Shaping a nanobody against a bacterial GCN5 family acetyltransferase

The surface that this nanobody covered on its target, a bacterial GCN5 family acetyltransferase, centred on a strand rich in aromatic side chains, bordered by a helix and by loops carrying both hydrophobic and acidic residues.

Target sequence: MKRSYPDVLDPALVGTYPASAMSGGGYVWDAVLEYRVWCHPERGAVDLDDGSDYYYSFASFADAFSFAEATEGAEKPLALIVQEEYIDEPTPGAYRHVKERRIAEWQVEFLSRPRRTPRTIPDFMAPDAPSNRLAIIRGQA

Starting nanobody: QLQLVESGGGLVQAGGSMRLSCAASRNVYGYVAGWHRQAPGKQRELVAFILILFTSYADSVKGRFTISRDNTKNTVYLQMNSLKVEDTAVYYCAARVPSRPGEYWGQGTQVTVSS

A model of the two together, with the target as the first chain:
């Protein structure tokens, strides 16, 4: 019984996004842009450029997963996501609503969280937010 | 600069076979190499790709088309069997480098399947 992962926002744009992205973070997600499989020559992947790590982009999780399973030196797939807005945590427990679009690479397991709605961040940031707000935003409650 | 040139297209009757070739100006091993097609009035769609030893196919061609590669000739092939009128399109070869945006495209080759 395989978990269903979201379709990418626009299959025609897969492979066009910048390599540079935030590594995790931000608590919320708006869409998946592509699935990425990083390959590491030091772990047995084909060496394409002086031992440098590289990645391939996929429009579906199924293709990314199948490629990763079949390829020595490949990581499990990551999701490149877009965050139209996000929650920053500059120190533990100190949260800040950031109204700036960015992209981030996430472990695909984090996509089990509900997709952001207009209420997601305001409810989390509210002075009367419930004591379990972290569980709520992580899709654990 | 990578150049891709398609050949092998033409007219074929339904149920027939045809092999397309995509000659690359240099080795494309490690690139995502593939075939796309565009029928009149439709958007271009991915047909198949090959990546190292991994291959993937659109559902509409699975079991009928086979993508392969000959690295000694820098050539990617699309073997098309059991052709249908619906396969009529301009077929384009494309290649994408890992870890960076952008694709290289050929000029296309017409495949016409008559009933």
């Amino acid at each position: 019984m395989k978990r269903s992962y979201p379709d990418v926002l626009d299959p025609a744009l897969v492979g066009t996004y910048p390599a540079s992205a935030m590594s995790g973070g931000g608590y919320v997600w708006d869409a998946v842009l592509e699935y990425r499989v990083w390959c590491h020559p030091e772990r047995g992947a084909v060496d394409l450029d002086d031992g440098s790590d590289y990645y391939y982009s996929f429009a579906s999780f199924a293709d990314a997963f199948s490629f990763a399973e079949a390829t020595e030196g490949a990581e499990k797939p990551l999701a490149l996501i877009v965050q139209e807005e996000y929650i920053d945590e500059p120190t533990p427990g100190a949260y800040r609503h950031v109204k700036e679009r960015r992209i981030a690479e996430w472990q695909v397991e984090f996509l089990s969280r509900p997709r952001r709605t207009p209420r997601t961040i305001p409810d989390f940031m509210a002075p009367d937010a419930p004591s379990n707000r972290l569980a709520i935003i992580r899709g654990q409650a | 600069q990578l150049q891709l040139v398609e050949s092998g297209g033409g007219l074929v009757q339904a149920g027939g076979s045809m092999r397309l070739s995509c000659a690359a100006s240099r080795n494309v091993y490690g690139y995502v190499a593939g075939w796309h097609r565009q029928a009149p009035g439709k958007q271009r769609e991915l047909v198949a790709f090959i990546l190292i030893l991994f291959t993937s196919y659109a559902d509409s061609v699975k079991g009928r088309f086979t993508i392969s590669r000959d690295n000694t000739k820098n050539t990617v092939y699309l073997q098309m069997n059991s052709l249908k009128v619906e396969d009529t399109a301009v077929y384009y070869c494309a290649a994408r480098v890992p870890s960076r945006p952008g694709e290289y495209w050929g000029q296309g080759t017409q495949v016409t399947v008559s009933s």

All structures and changes in binding came from computational prediction, and none was measured experimentally. Residues are numbered sequentially along each chain, not by an antibody scheme.

At the start, the binder's CDR1 lay against target V46 and Y56. In CDR2, binder F49, L51 and F54 together covered target Y56, F58 and the helix, while binder S56 hydrogen-bonded to target D63. CDR3 met the strand at target Y54 to Y56 and also reached target V14 to T16. Each round made one substitution in the running best.

Round 1 changed P to L at position 101, in CDR3, and gave a poorer predicted binder. The proline had rested on target T16, and the variant could not be placed reliably. Proline restricts the backbone, so its removal may have loosened the loop.

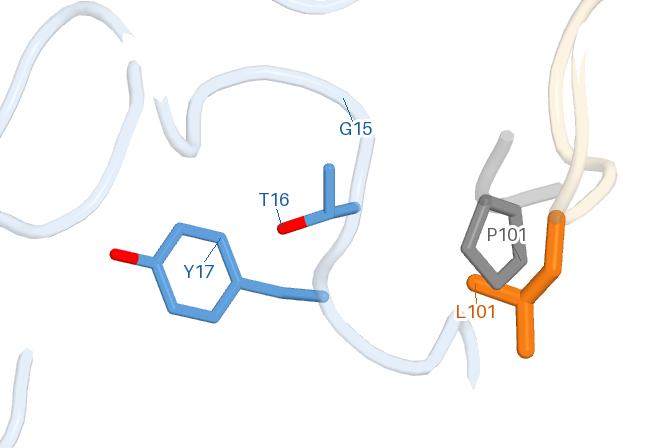
P to L at position 101 near target G15, T16 and Y17, with the old side chain gray, the new one orange and target residues blue. In every panel, a dashed line is a polar contact in that particular model; the text follows the consensus of the predictions, so the two can differ.

In round 2, G to E at position 30 was predicted to destabilize the complex. The backbone of this CDR1 glycine had hydrogen-bonded to target Y56. No dependable pose emerged for glutamate, but such a close approach plausibly left little room for a charged side chain.

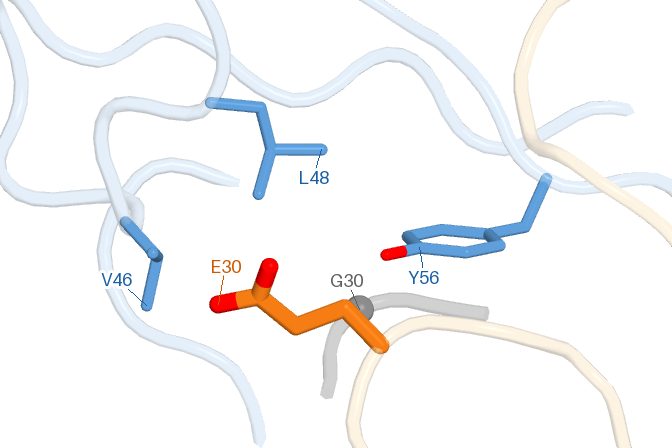
G to E at position 30, with target V46, L48 and Y56.

Round 3, S to E at position 99, produced a far poorer predicted binder. This CDR3 serine had touched target Y54 and Y55, hydrogen-bonding to the latter's backbone through both its own backbone and its hydroxyl. The variant's placement was uncertain, though its negative charge may have been unwelcome near target D49 and D53.

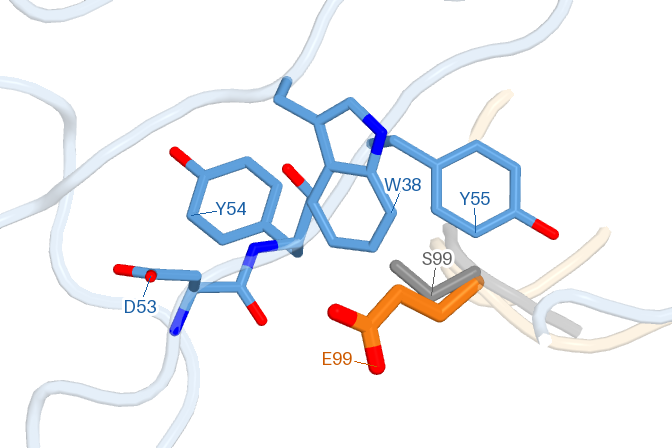
S to E at position 99, with target W38, D53, Y54 and Y55.

Round 4 tried F to T at position 54, which was predicted to destabilize the complex greatly. The CDR2 ring had lain along the target helix at D63, S66 and F67. Threonine yielded no trustworthy pose and was probably too small to cover that surface.

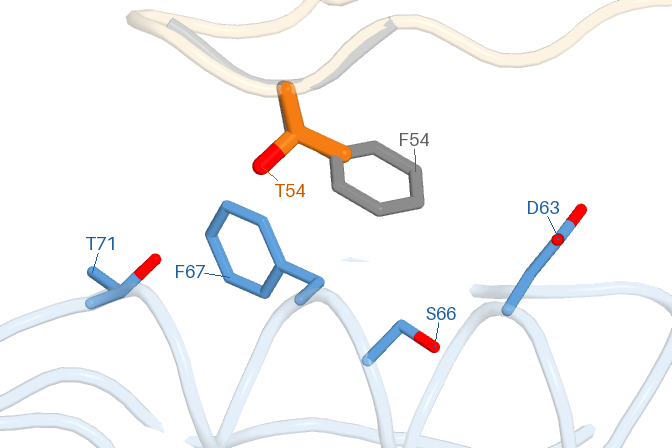
F to T at position 54, overlaid on the earlier pose, with target D63, S66, F67 and T71.

With P to L at position 98, round 5 gave a much poorer predicted binder. The CDR3 proline had nestled against target Y54 and Y56, while leucine's contacts remained unresolved. Proline rings sit well on aromatic faces and stiffen loops, and either property may have mattered.

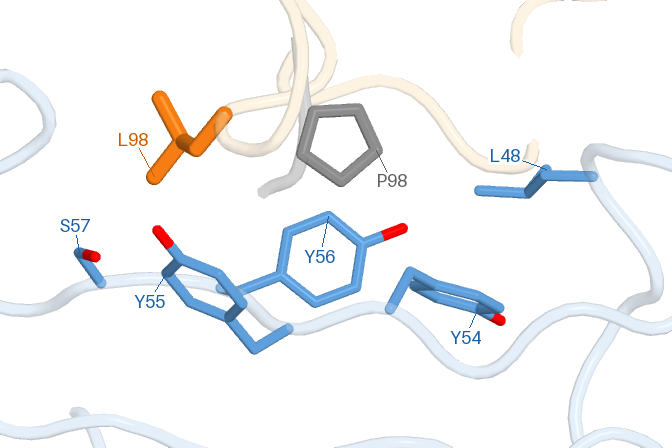
P to L at position 98, with target L48 and Y54 through S57.

In round 6, S to I at position 99 was predicted to stabilize the complex, and the variant replaced the starting design as the running best. Isoleucine traded serine's contacts on the strand for packing against target L48 and D49. Binder P98 also gained target L48, while binder P101 left target T16. The new nonpolar contact apparently made up for the lost hydrogen bonds.

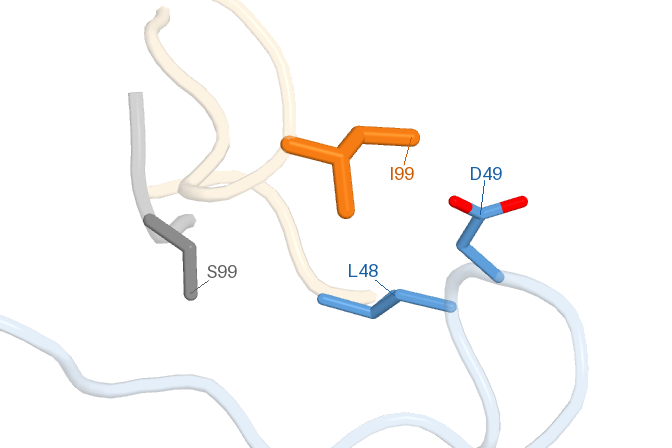
S to I at position 99, with the old binder overlaid on the new pose, beside target L48 and D49.

Round 7 changed F to H at position 54 and made a far poorer predicted binder. Phenylalanine's packing on the target helix gave way to no reliable arrangement. Histidine is aromatic but smaller and more polar, suggesting that a ring alone was not enough.

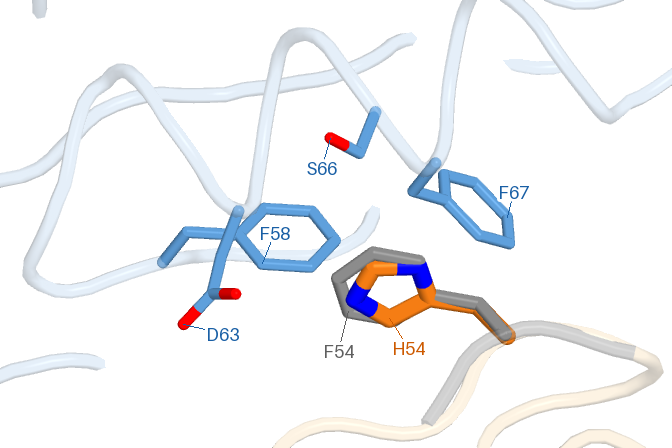
F to H at position 54, with target F58, D63, S66 and F67.

Round 8 applied P to L at position 98 to the new running best, and strong destabilization was again predicted. Proline had by now touched target L48, Y54, Y55 and Y56, whereas the variant had no clear placement. The preference for proline thus held with either neighbour at position 99.

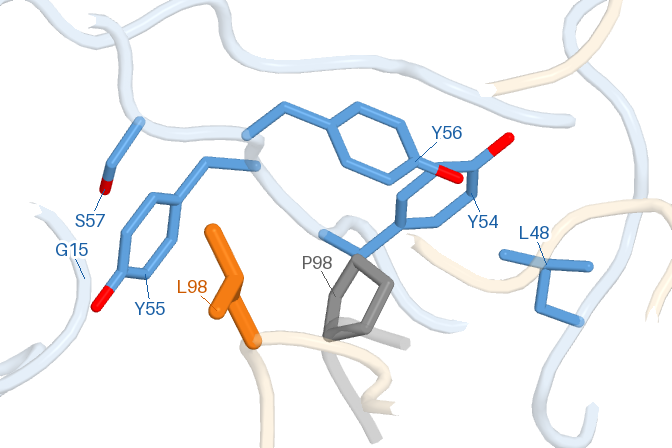
P to L at position 98, with target G15, L48 and Y54 through S57.

R to Q at position 96, in round 9, gave a much poorer predicted binder. In the running best this CDR3 arginine only grazed target S57, and the variant's pose was uncertain. So slight a contact did not explain so large a loss.

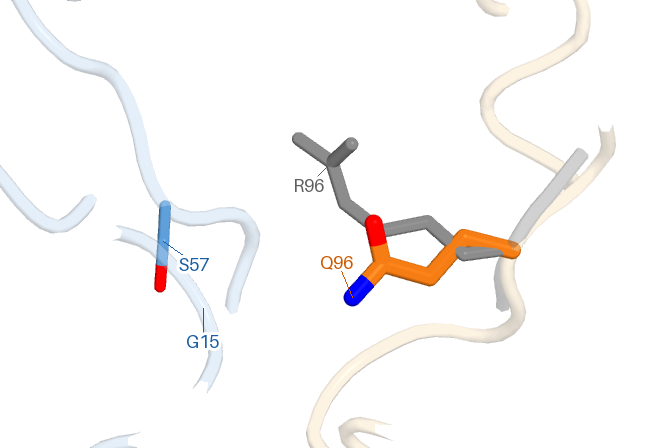
R to Q at position 96, with target G15 and S57.

Round 10 introduced L to F at position 51, which was predicted to destabilize the complex severely. This CDR2 leucine had fitted among target Y56, F58 and F67. Phenylalanine could not be positioned with confidence, and its ring may have been too bulky for the space.

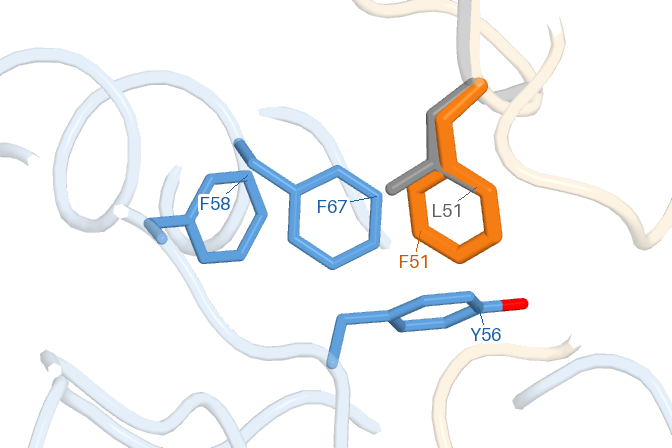
L to F at position 51, overlaid on the earlier pose, with target Y56, F58 and F67.

Round 11 introduced L to I at position 51, giving a better predicted binder that became the running best. Isoleucine met the same three target rings, and binder I99 gained contact with target Y54. Since the two side chains are equal in size, branching nearer the backbone may simply have fitted better.

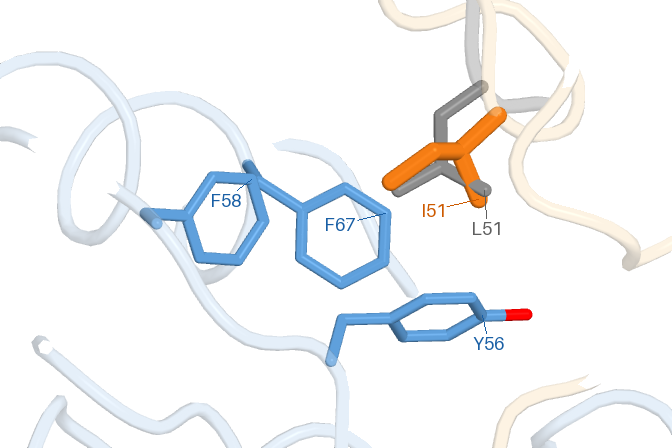
L to I at position 51, with target Y56, F58 and F67.

In round 12, I to L at position 99 left predicted binding about the same, so isoleucine stayed. Leucine kept target Y54, gave up L48 and D49, and picked up Y55. Packing toward the strand seemed about as useful as packing toward the loop.

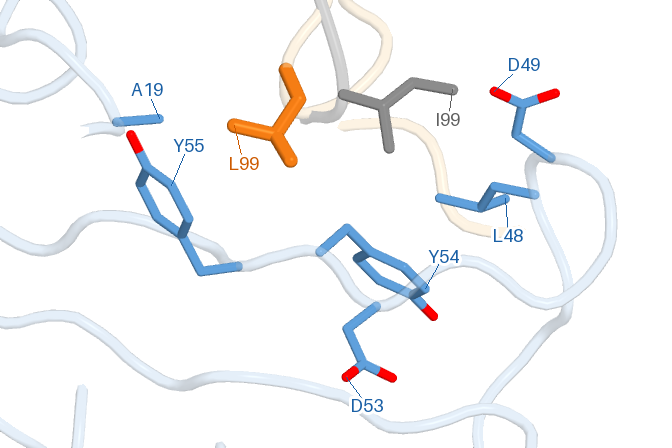
I to L at position 99, with target L48, D49, Y54 and Y55.

Round 13, R to A at position 100, made little difference to predicted stability and was not kept. This CDR3 arginine had merely brushed target D49, and alanine made no consistent contact. The opposite charges apparently contributed little.

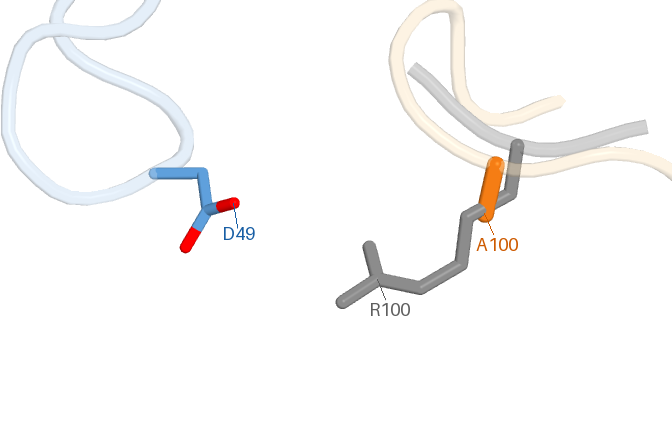
R to A at position 100, with target D49.

In round 14, I to F at position 52 was predicted to stabilize the complex and was carried forward. The CDR2 isoleucine had scarcely reached target V46 and Y56, whereas phenylalanine pressed against both and extended to F67 and T71. The ring probably filled unused space, outweighing a lost contact between binder I99 and target Y54.

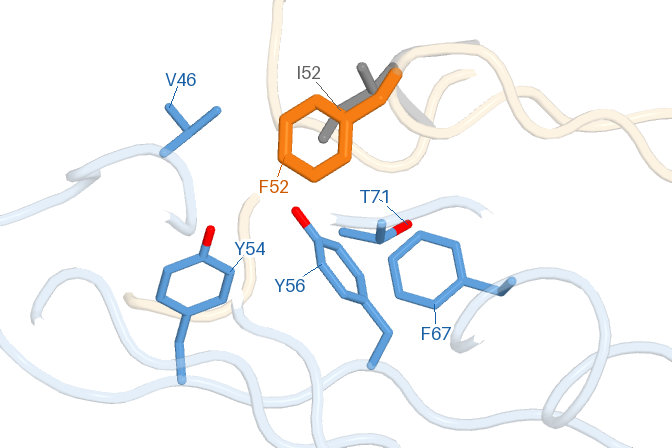
I to F at position 52, with target V46, Y54, Y56, F67 and T71.

Round 15 changed I to S at position 99 and gave a comparable predicted binder, leaving the running best unchanged. Serine recovered its strand packing and hydrogen bonds to target Y55, and binder R96 regained target V14 and G15. However, binder F54 lost target F58, and binder P98 lost target L48. Isoleucine's earlier advantage therefore seemed to depend on the surrounding sequence.

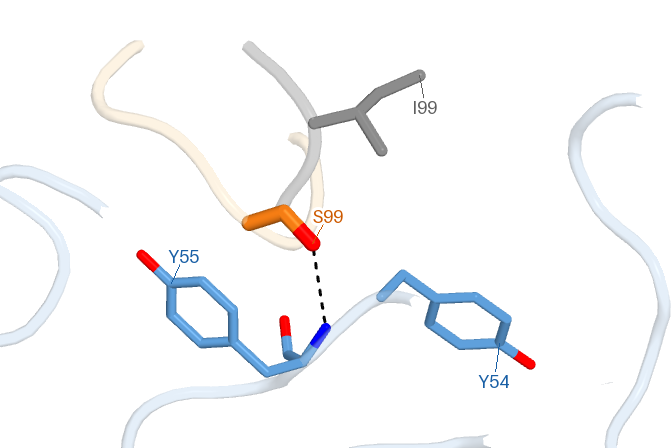
I to S at position 99, with the old binder overlaid on the new pose, beside target Y54 and Y55.

F to L at position 54, in round 16, was predicted to destabilize the complex greatly. Leucine retained target F58 and F67 but lost D63 and S66, although binder I99 regained target Y54. Hydrophobicity without a broad ring appeared insufficient to cover the helix.

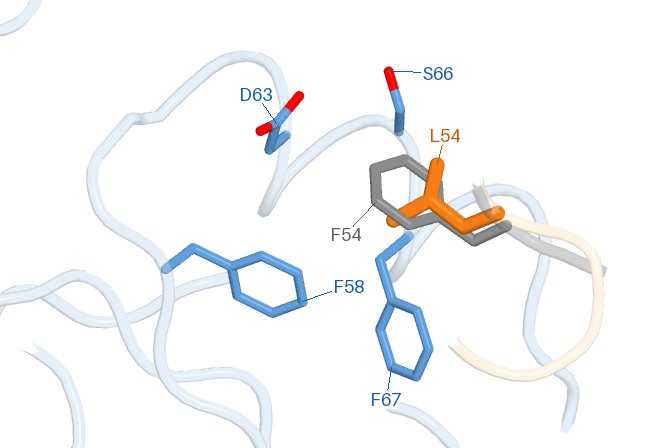
F to L at position 54, with target F58, D63, S66 and F67.

Round 17 tried F to W at position 54, with essentially unchanged predicted binding, so phenylalanine remained. Tryptophan kept all four target partners and added a hydrogen bond to S66, while binder I99 shifted from target L48 and D49 to Y54. A second large aromatic thus seemed to serve equally well.

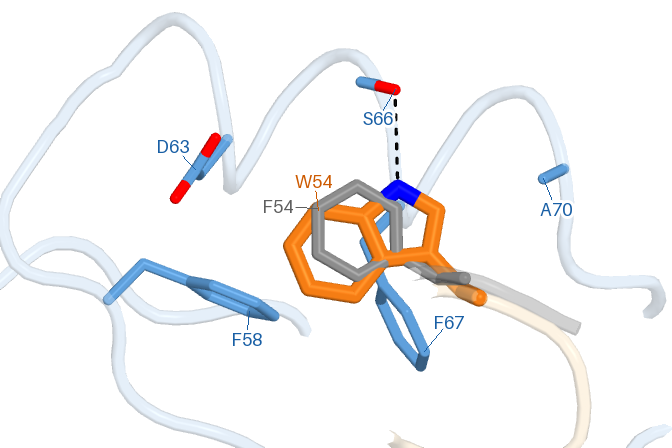
F to W at position 54, with target F58, D63, S66, F67 and A70.

The best design overall came from round 14 and was a far better predicted binder than the start, with a confidently modelled interface. It combined L to I at position 51, I to F at position 52 and S to I at position 99.

Final nanobody: QLQLVESGGGLVQAGGSMRLSCAASRNVYGYVAGWHRQAPGKQRELVAFIIFLFTSYADSVKGRFTISRDNTKNTVYLQMNSLKVEDTAVYYCAARVPIRPGEYWGQGTQVTVSS

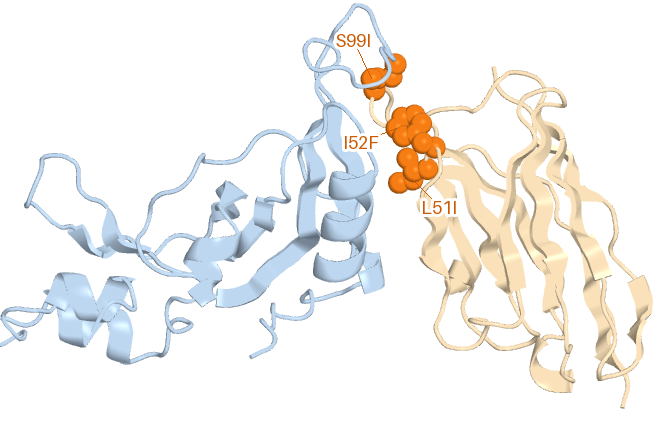
The whole final complex, with the target pale blue, the binder pale orange and the side chains that differ from the start as orange spheres.

For this target, the predictions favored a hydrophobic CDR2 fitted to target Y56, F58 and F67. Binder position 51 did best with isoleucine, position 52 with phenylalanine, and position 54 with phenylalanine or tryptophan. They also favored keeping binder G30 and P98 against the strand, along with R96 and P101, whose roles were less clear. Position 99 accepted isoleucine, leucine or, alongside I51 and F52, serine, and position 100 did not need its charge. The choices to avoid were glutamate at 30 or 99, phenylalanine at 51, smaller side chains at 54, glutamine at 96, and leucine in place of either CDR3 proline.